Researcher: The target is rare lipoprotein A from an uncultured Caudovirales phage: MKIVKVLVMALLLAGCQSNYLESQTINRTYQGKASWYSSGKKTASGQKFNPNGFSVAHRTLPFGTYVQLTNPQNGNKVTAVVNDRGPFVKSREIDVSRGVARSLGFINKGTERLIIQVYNRPKKKEE

The starting nanobody is: QVQLVESGGGLVQAGGSLRLSCAASGAISSVIYMTWFRQAPGKEREFVAAVGLYIPRITYLPSVKGRFTISRDNAKNTVYLQMSSLKPEDTAVYYCGGLRNDYNADDEESYYWGQGTQVTVSS

This is the structural model for those sequences.
Amino acid sequence: MKIVKVLVMALLLAGCQSNYLESQTINRTYQGKASWYSSGKKTASGQKFNPNGFSVAHRTLPFGTYVQLTNPQNGNKVTAVVNDRGPFVKSREIDVSRGVARSLGFINKGTERLIIQVYNRPKKKEE
Amino acid sequence: QVQLVESGGGLVQAGGSLRLSCAASGAISSVIYMTWFRQAPGKEREFVAAVGLYIPRITYLPSVKGRFTISRDNAKNTVYLQMSSLKPEDTAVYYCGGLRNDYNADDEESYYWGQGTQVTVSS
């Protein structure tokens, strides 16, 4: 009974995540310097870290926040999720996973100034 | 609650070395980063180094990169700051900070703080 409810809710939530992002409004847009990282096994949110996935570290954005990142040099765009903290130096705004940096085309450059569009975070689920 | 106790500060000549320690106890699972900050008289508290407890990302203040090394010993719940090639401008009270999980890294209230340890670098 409770297991069936959890499985059904999980399937519905997984199926709705792509539509969920399409329904979200942009909270704010700004620019900032980014670098990338690839090491580690778990994120600060407790999820398994996938360096080839699409995640970012940010000093203040709540975990689970979605951002769209644009490299203005080539127009490439990626949507990623905040699941870590940092960078702790103010000269950088955001650090991204290797997968994000690859998709944005700045692996070899190492850093890039990105356009950062923050989506409104969905309401927190009660546990 | 988390308690942080710094040690290893002292007086050292320019060019010298010093190792700071930060022993952590309590609900350490609630902490996502261990950090070092410093504060010289009349100045704002300044970030020095951080290491992630989950993803072990390391970040340094640019002016100390290459001279300072942050490391940790998980078995002892202890974080170290090895300081080398010390300069008079490194003189400050050094604070260990534990950033609370899912808290704003820019708010001092988001951290558990130690008492601080004085580092004085003489010319």

Where do they meet?

Modeller: Mostly on target loops. Binder Y33, F47, A50 and L99 surround target F88, CDR2 reaches target D84 and D95, and CDR3 lies along target R59 and T60. Numbering is sequential along each chain, not an antibody scheme. Every structure and every gain, loss or tie here is computed, not measured.

Researcher: Substitutions are always in the binder, and their contact partners in the target. CDR1's I32 touches A44 and F63; in CDR3, N101 hydrogen-bonds to A44's backbone and N104 touches T60. Is I32V+N101R+N104T predicted to stick better?

Modeller: No, predicted binding is far worse. No reliable pose emerges, so contacts cannot explain why.

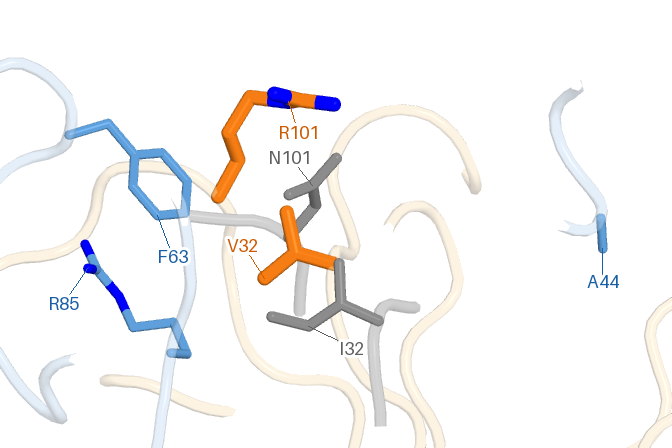
N101R and I32V near target A44, F63 and R85, with old side chains gray, new ones orange and target residues blue. Here and below, any dashes link polar atoms that lie close in one sampled model; the text counts only contacts that most of the models share.

Researcher: CDR2's I55 touches F49 and D84. In CDR3, A105 meets F88 and hydrogen-bonds backbone to backbone with R59, while D106 salt-bridges R59 and K90. Does I55F+A105K+D106N make the modelled association less stable?

Modeller: Yes, much less, and the placement is uncertain. Removing an acid and adding lysine beside target R59 may create repulsion.

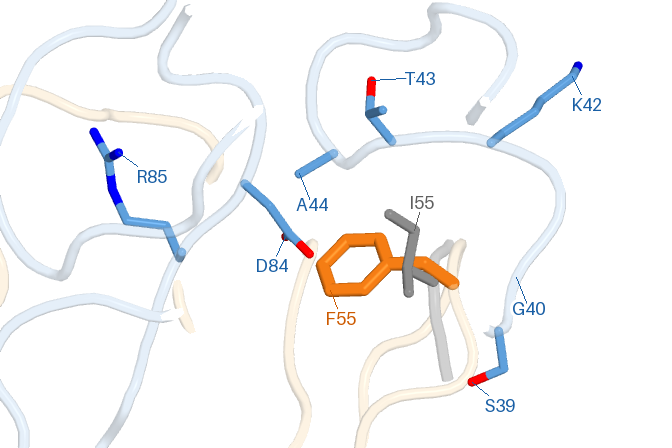
I55F overlaid on the earlier pose, near target K42, T43 and D84.

Researcher: CDR2's Y54 lies against K42, T43 and A44, and R57 salt-bridges D84 and D95. CDR3's Y103 binds R85 through its backbone. Tighter or looser after Y54F+R57F+Y103F?

Modeller: Far looser, by prediction, with no dependable pose. Phenylalanine cannot replace arginine's pairing with the target acids, which is a plausible cause.

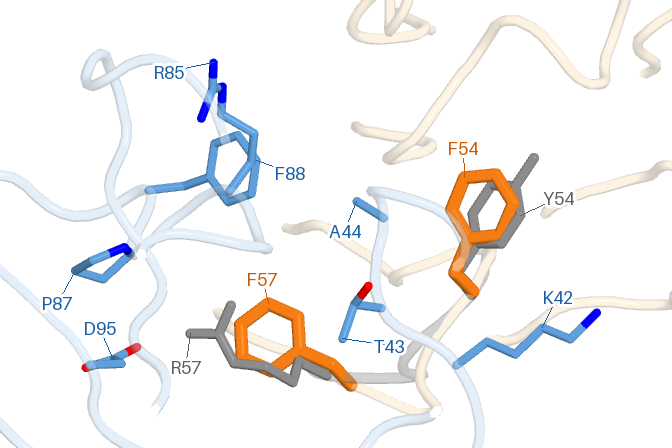
R57F and Y54F overlaid on the earlier pose, near target K42, F88 and D95.

Researcher: Y33 hydrogen-bonds to D84 and touches R85 and F88; A105 and D106 hold R59. Is binding lost with Y33E+A105G+D106L?

Modeller: Yes, predicted binding declines sharply and the complex is unresolved. Glutamate would face acidic target D84, and leucine cannot form salt bridges; either could contribute.

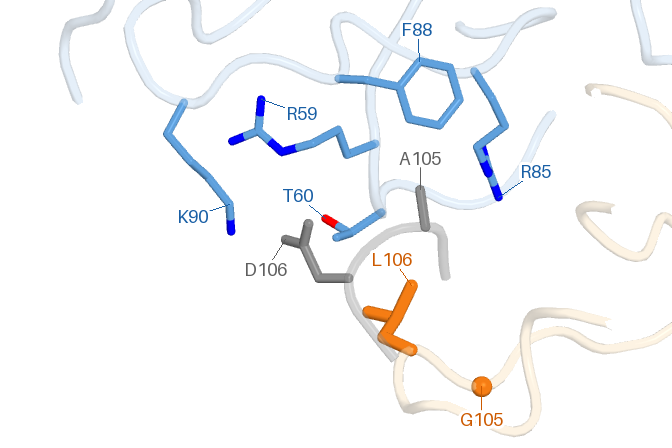
D106L and A105G overlaid on the earlier pose, near target R59, T60 and K90.

Researcher: I55 touches F49 and D84, CDR3's L99 rests against R85 and F88, and Y103 binds R85. Will the target be bound less tightly after I55F+L99E+Y103E?

Modeller: Yes, far less tightly in the model, which finds no convincing arrangement. A charge at 99 may be costly against target F88's ring. The starting design remains the running best.

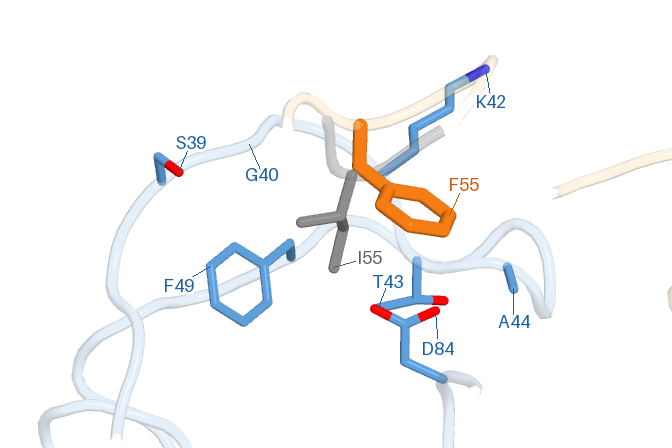
I55F overlaid on the earlier pose, near target K42, F49 and D84.

Researcher: Beside I55 and its partners F49 and D84, P56 grazes G40. CDR3's D107 has no lasting partner. Determine whether predicted binding rises after I55R+P56G+D107E.

Modeller: Yes, it rises greatly, making this the running best. The pose shifts: R55 lies against target K41, their backbones hydrogen-bonded, and E107 salt-bridges target R59. Binder Y33 gains target A44 but loses its bond to R85's backbone. Glycine may free CDR2 to reach K41, though no substitution is tested alone.

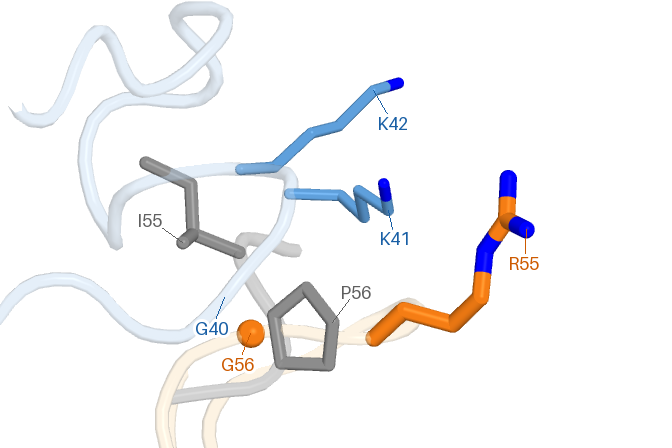
I55R and P56G near target G40, K41 and K42, with the old binder overlaid on the new pose.

Researcher: In this design's CDR3, R100 has no steady partner, N101 brushes F63 and Y103 touches P62. Is R100P+N101R+Y103V expected to stick better?

Modeller: Yes, predicted binding improves, and all three carry forward. R101 touches target F63 and hydrogen-bonds to A44's backbone, while P100 and V103 make little contact. Binder A105 and D106 settle against target R59 as E107 lets go. Proline might stiffen the loop into a useful shape.

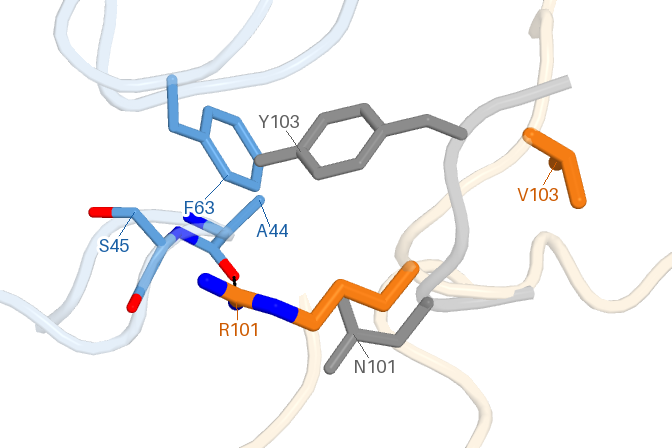
Y103V and N101R near target A44, S45 and F63, with the old binder overlaid on the new pose.

Researcher: R55 holds K41, G56 skims G40 and K42, and A105 binds R59's backbone. Does R55I+G56S+A105S make the association less stable?

Modeller: Yes, it is predicted to be much less stable, without a trustworthy pose. Replacing both R55 and G56 may undo the fit at target K41.

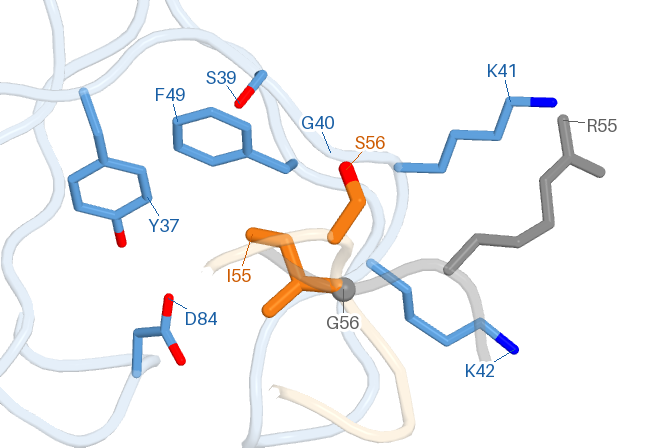
R55I and G56S near target G40, K41, K42 and F49.

Researcher: I32 touches A44, Y54 only brushes K42, and V103 grazes R59 and R85. Tighter or looser after I32E+Y54Q+V103W?

Modeller: Much looser, as modelled, with no settled pose. Glutamate may suit target A44's nonpolar side chain poorly, and tryptophan may crowd CDR3.

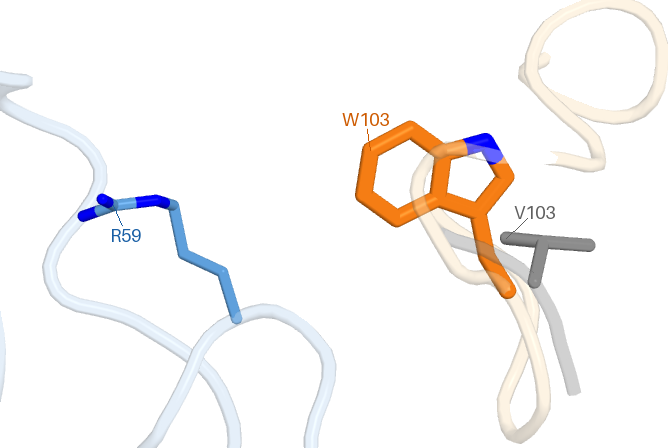
V103W overlaid on the earlier pose, near target R59.

Researcher: I32 and R101 both contact A44, and CDR3's Y111 skims F88. Is binding lost with I32K+R101G+Y111N?

Modeller: Yes, computed binding drops steeply and the placement is unclear. Both charges tried at 32 accompany losses, hinting that it prefers a nonpolar residue.

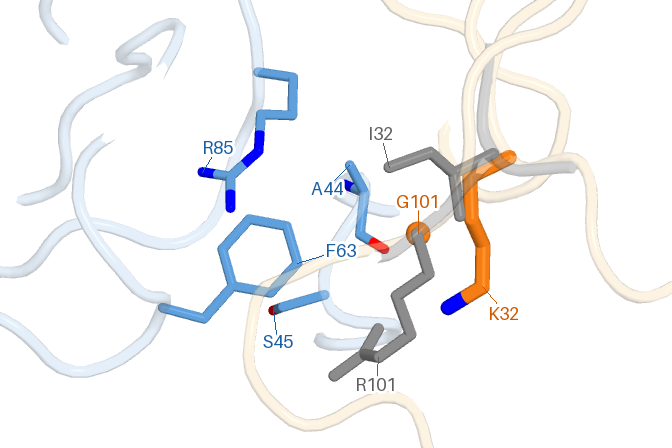
R101G and I32K overlaid on the earlier pose, near target A44, F63 and R85.

Researcher: Y33 touches A44, R85 and F88 and hydrogen-bonds to D84; Y54 and G56 graze K42. Will the target be bound less tightly after Y33R+Y54L+G56P?

Modeller: Yes, far less tightly by prediction, with no credible pose. Arginine lacks tyrosine's ring and would approach positive target R85, while proline could restrict CDR2 again.

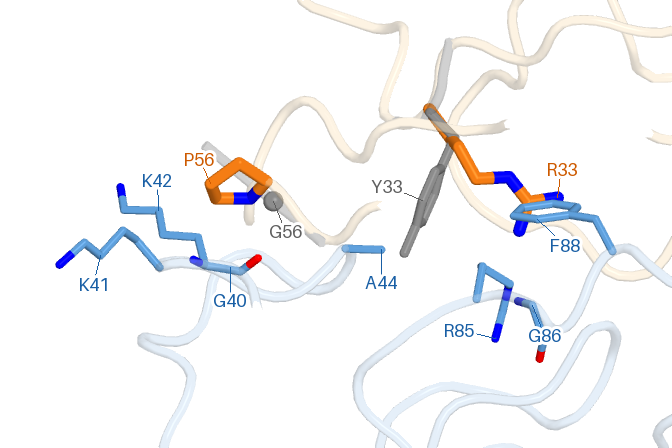
Y33R and G56P overlaid on the earlier pose, near target K41, R85 and F88.

Researcher: A105 binds R59's backbone, D106 salt-bridges R59 and K90, and Y111 brushes F88. Determine whether binding rises after A105R+D106N+Y111F.

Modeller: No, predicted binding falls. R105 merely grazes target T60, and N106 has no stable partner. F111 gains contact with target F88, but binder T59 loses it. The added positive charge and missing acid probably suit this basic patch poorly.

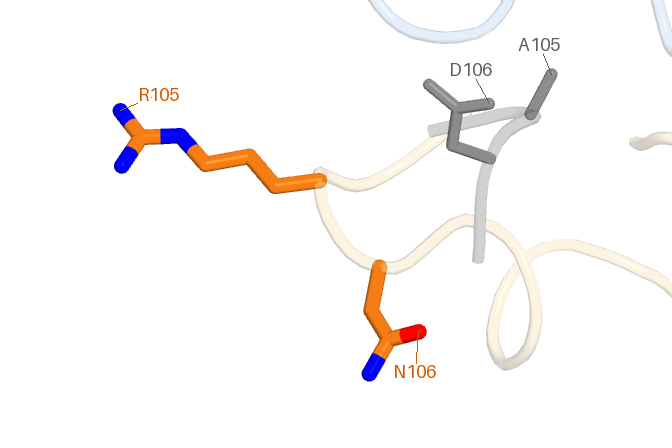
D106N and A105R, with the old binder overlaid on the new pose and no target residue near enough to draw.

Researcher: R57 pairs with D84 and D95, L99 touches R85 and F88, and D106 pairs with R59 and K90. Would R57H+L99W+D106W stick better?

Modeller: No, expected binding is far worse, and no pose is reliable. Short, mostly neutral histidine is unlikely to keep arginine's salt bridges, and the tryptophans may be too bulky.

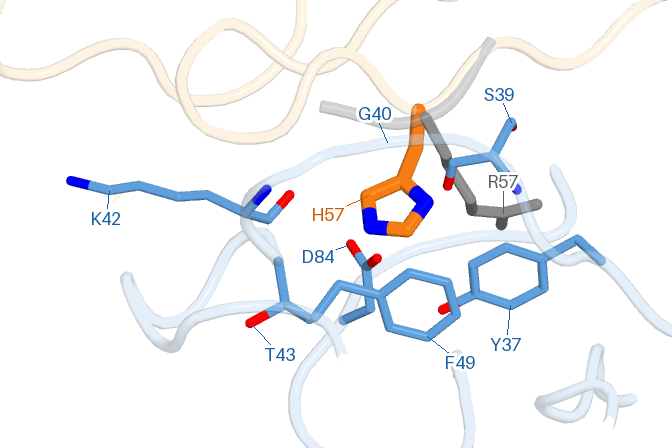
R57H overlaid on the earlier pose, near target Y37, F49 and D84.

Researcher: In CDR2, R55 holds K41, G56 skims G40 and K42, and I58 brushes S39. Does R55H+G56V+I58V make the association less stable?

Modeller: Yes, much less stable in the prediction. H55 touches target G40 and bonds to K42's backbone instead of K41's. Neither valine keeps a partner, and binder T59 leaves target F88. Branched V56 may resist the bend that glycine allows.

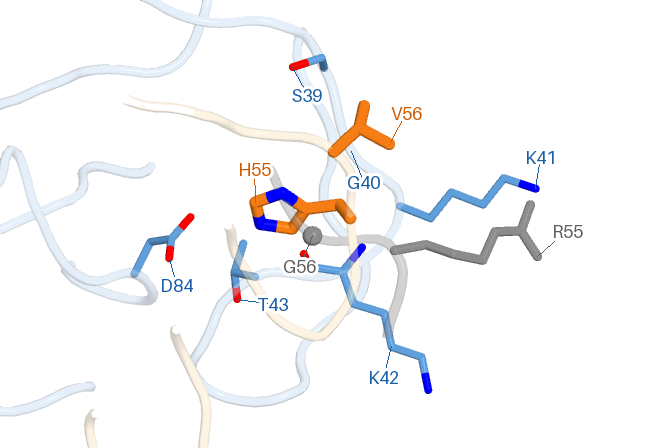
R55H and G56V near target G40, K41 and K42.

Researcher: Y54 grazes K42, R55 holds K41, and CDR2's T59 touches F88. Tighter or looser after Y54H+R55A+T59F?

Modeller: Far looser, as computed. H54 makes only light contact, A55 moves to target T43, and F59 meets target P87 and F88. Binder Y33 loses target A44 and its hydrogen bond to D84. The new ring apparently cannot offset these losses. With G56 retained, glycine alone seems insufficient to preserve the K41 contact.

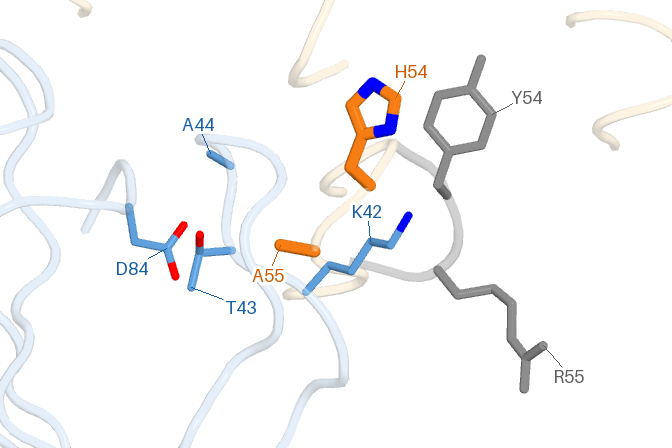
R55A and Y54H near target K42, T43 and D84, with the old binder overlaid on the new pose.

Researcher: I32 touches A44, N104 touches T60, and CDR3's S110 has no regular partner. Is binding lost with I32V+N104T+S110N?

Modeller: No, the model predicts a gain, giving a new running best. V32 and T104 keep the same partners, and N110 has none. Binder V103 gains a backbone hydrogen bond to target R85, while D106 loses its salt bridge to R59. These contacts don't clearly explain the gain. All the substitutions from the first trial are now present, so their effect seems to depend on the surrounding sequence.

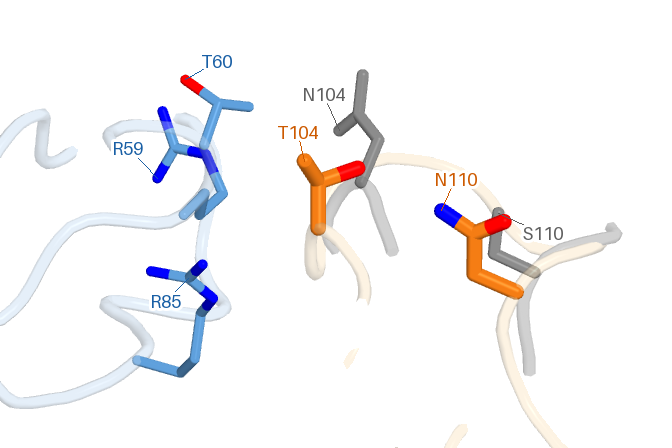
N104T and S110N near target R59, T60 and R85.

Researcher: V32 touches A44, R55 holds K41, and A105 meets R59 and F88. Will the target be bound less tightly after V32I+R55I+A105E?

Modeller: Yes, predicted binding is far weaker. I32 moves to target F63, I55 to F49, and E105 salt-bridges target R28. The backbone bonds from binder 55, 103 and 105 disappear, which probably outweighs the new salt bridge.

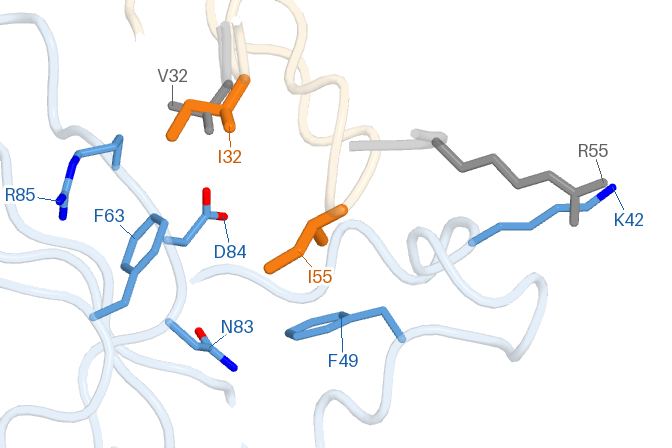
R55I and V32I near target F49, F63 and D84, with the old binder overlaid on the new pose.

Researcher: Which design comes out best overall?

Modeller: The one carrying I32V+I55R+P56G+R100P+N101R+Y103V+N104T+D107E+S110N. It has a confidently modelled interface and far better predicted binding than the start: QVQLVESGGGLVQAGGSLRLSCAASGAISSVVYMTWFRQAPGKEREFVAAVGLYRGRITYLPSVKGRFTISRDNAKNTVYLQMSSLKPEDTAVYYCGGLPRDVTADEEENYYWGQGTQVTVSS

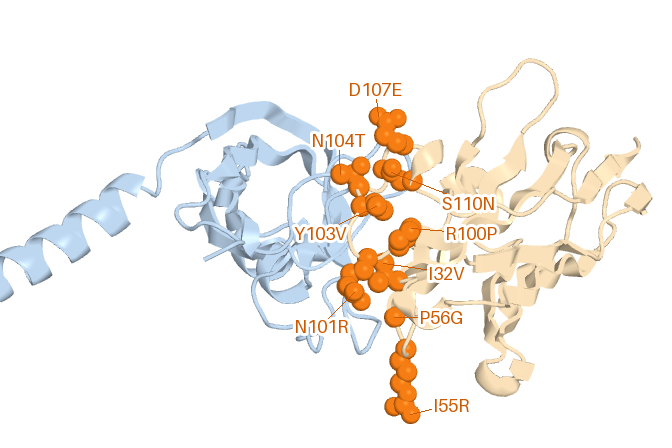
The final complex, with the target pale blue, the binder pale orange and changed side chains as orange spheres.

Researcher: What does this target want from a binder?

Modeller: The predictions favor surrounding target F88 with uncharged side chains: binder Y33, F47, A50, T59 and L99. Tyrosine at 33 also hydrogen-bonds to target D84, and arginine at 57 pairs with D84 and D95. They favor arginine at 55, against target K41, followed by flexible glycine, and a modest nonpolar residue at 32 beside target A44. In CDR3, binder V103 and small A105 make backbone bonds to target R85 and R59, while T104 and D106 lie against T60. Aspartate suits that basic neighborhood, though its salt bridges do not persist.

The predictions argue against charges at binder 32, 33, 99 or 105, bulky rings at 99 or 106, and replacing R55, G56 or R57. Since substitutions always come in groups, these preferences remain inferences.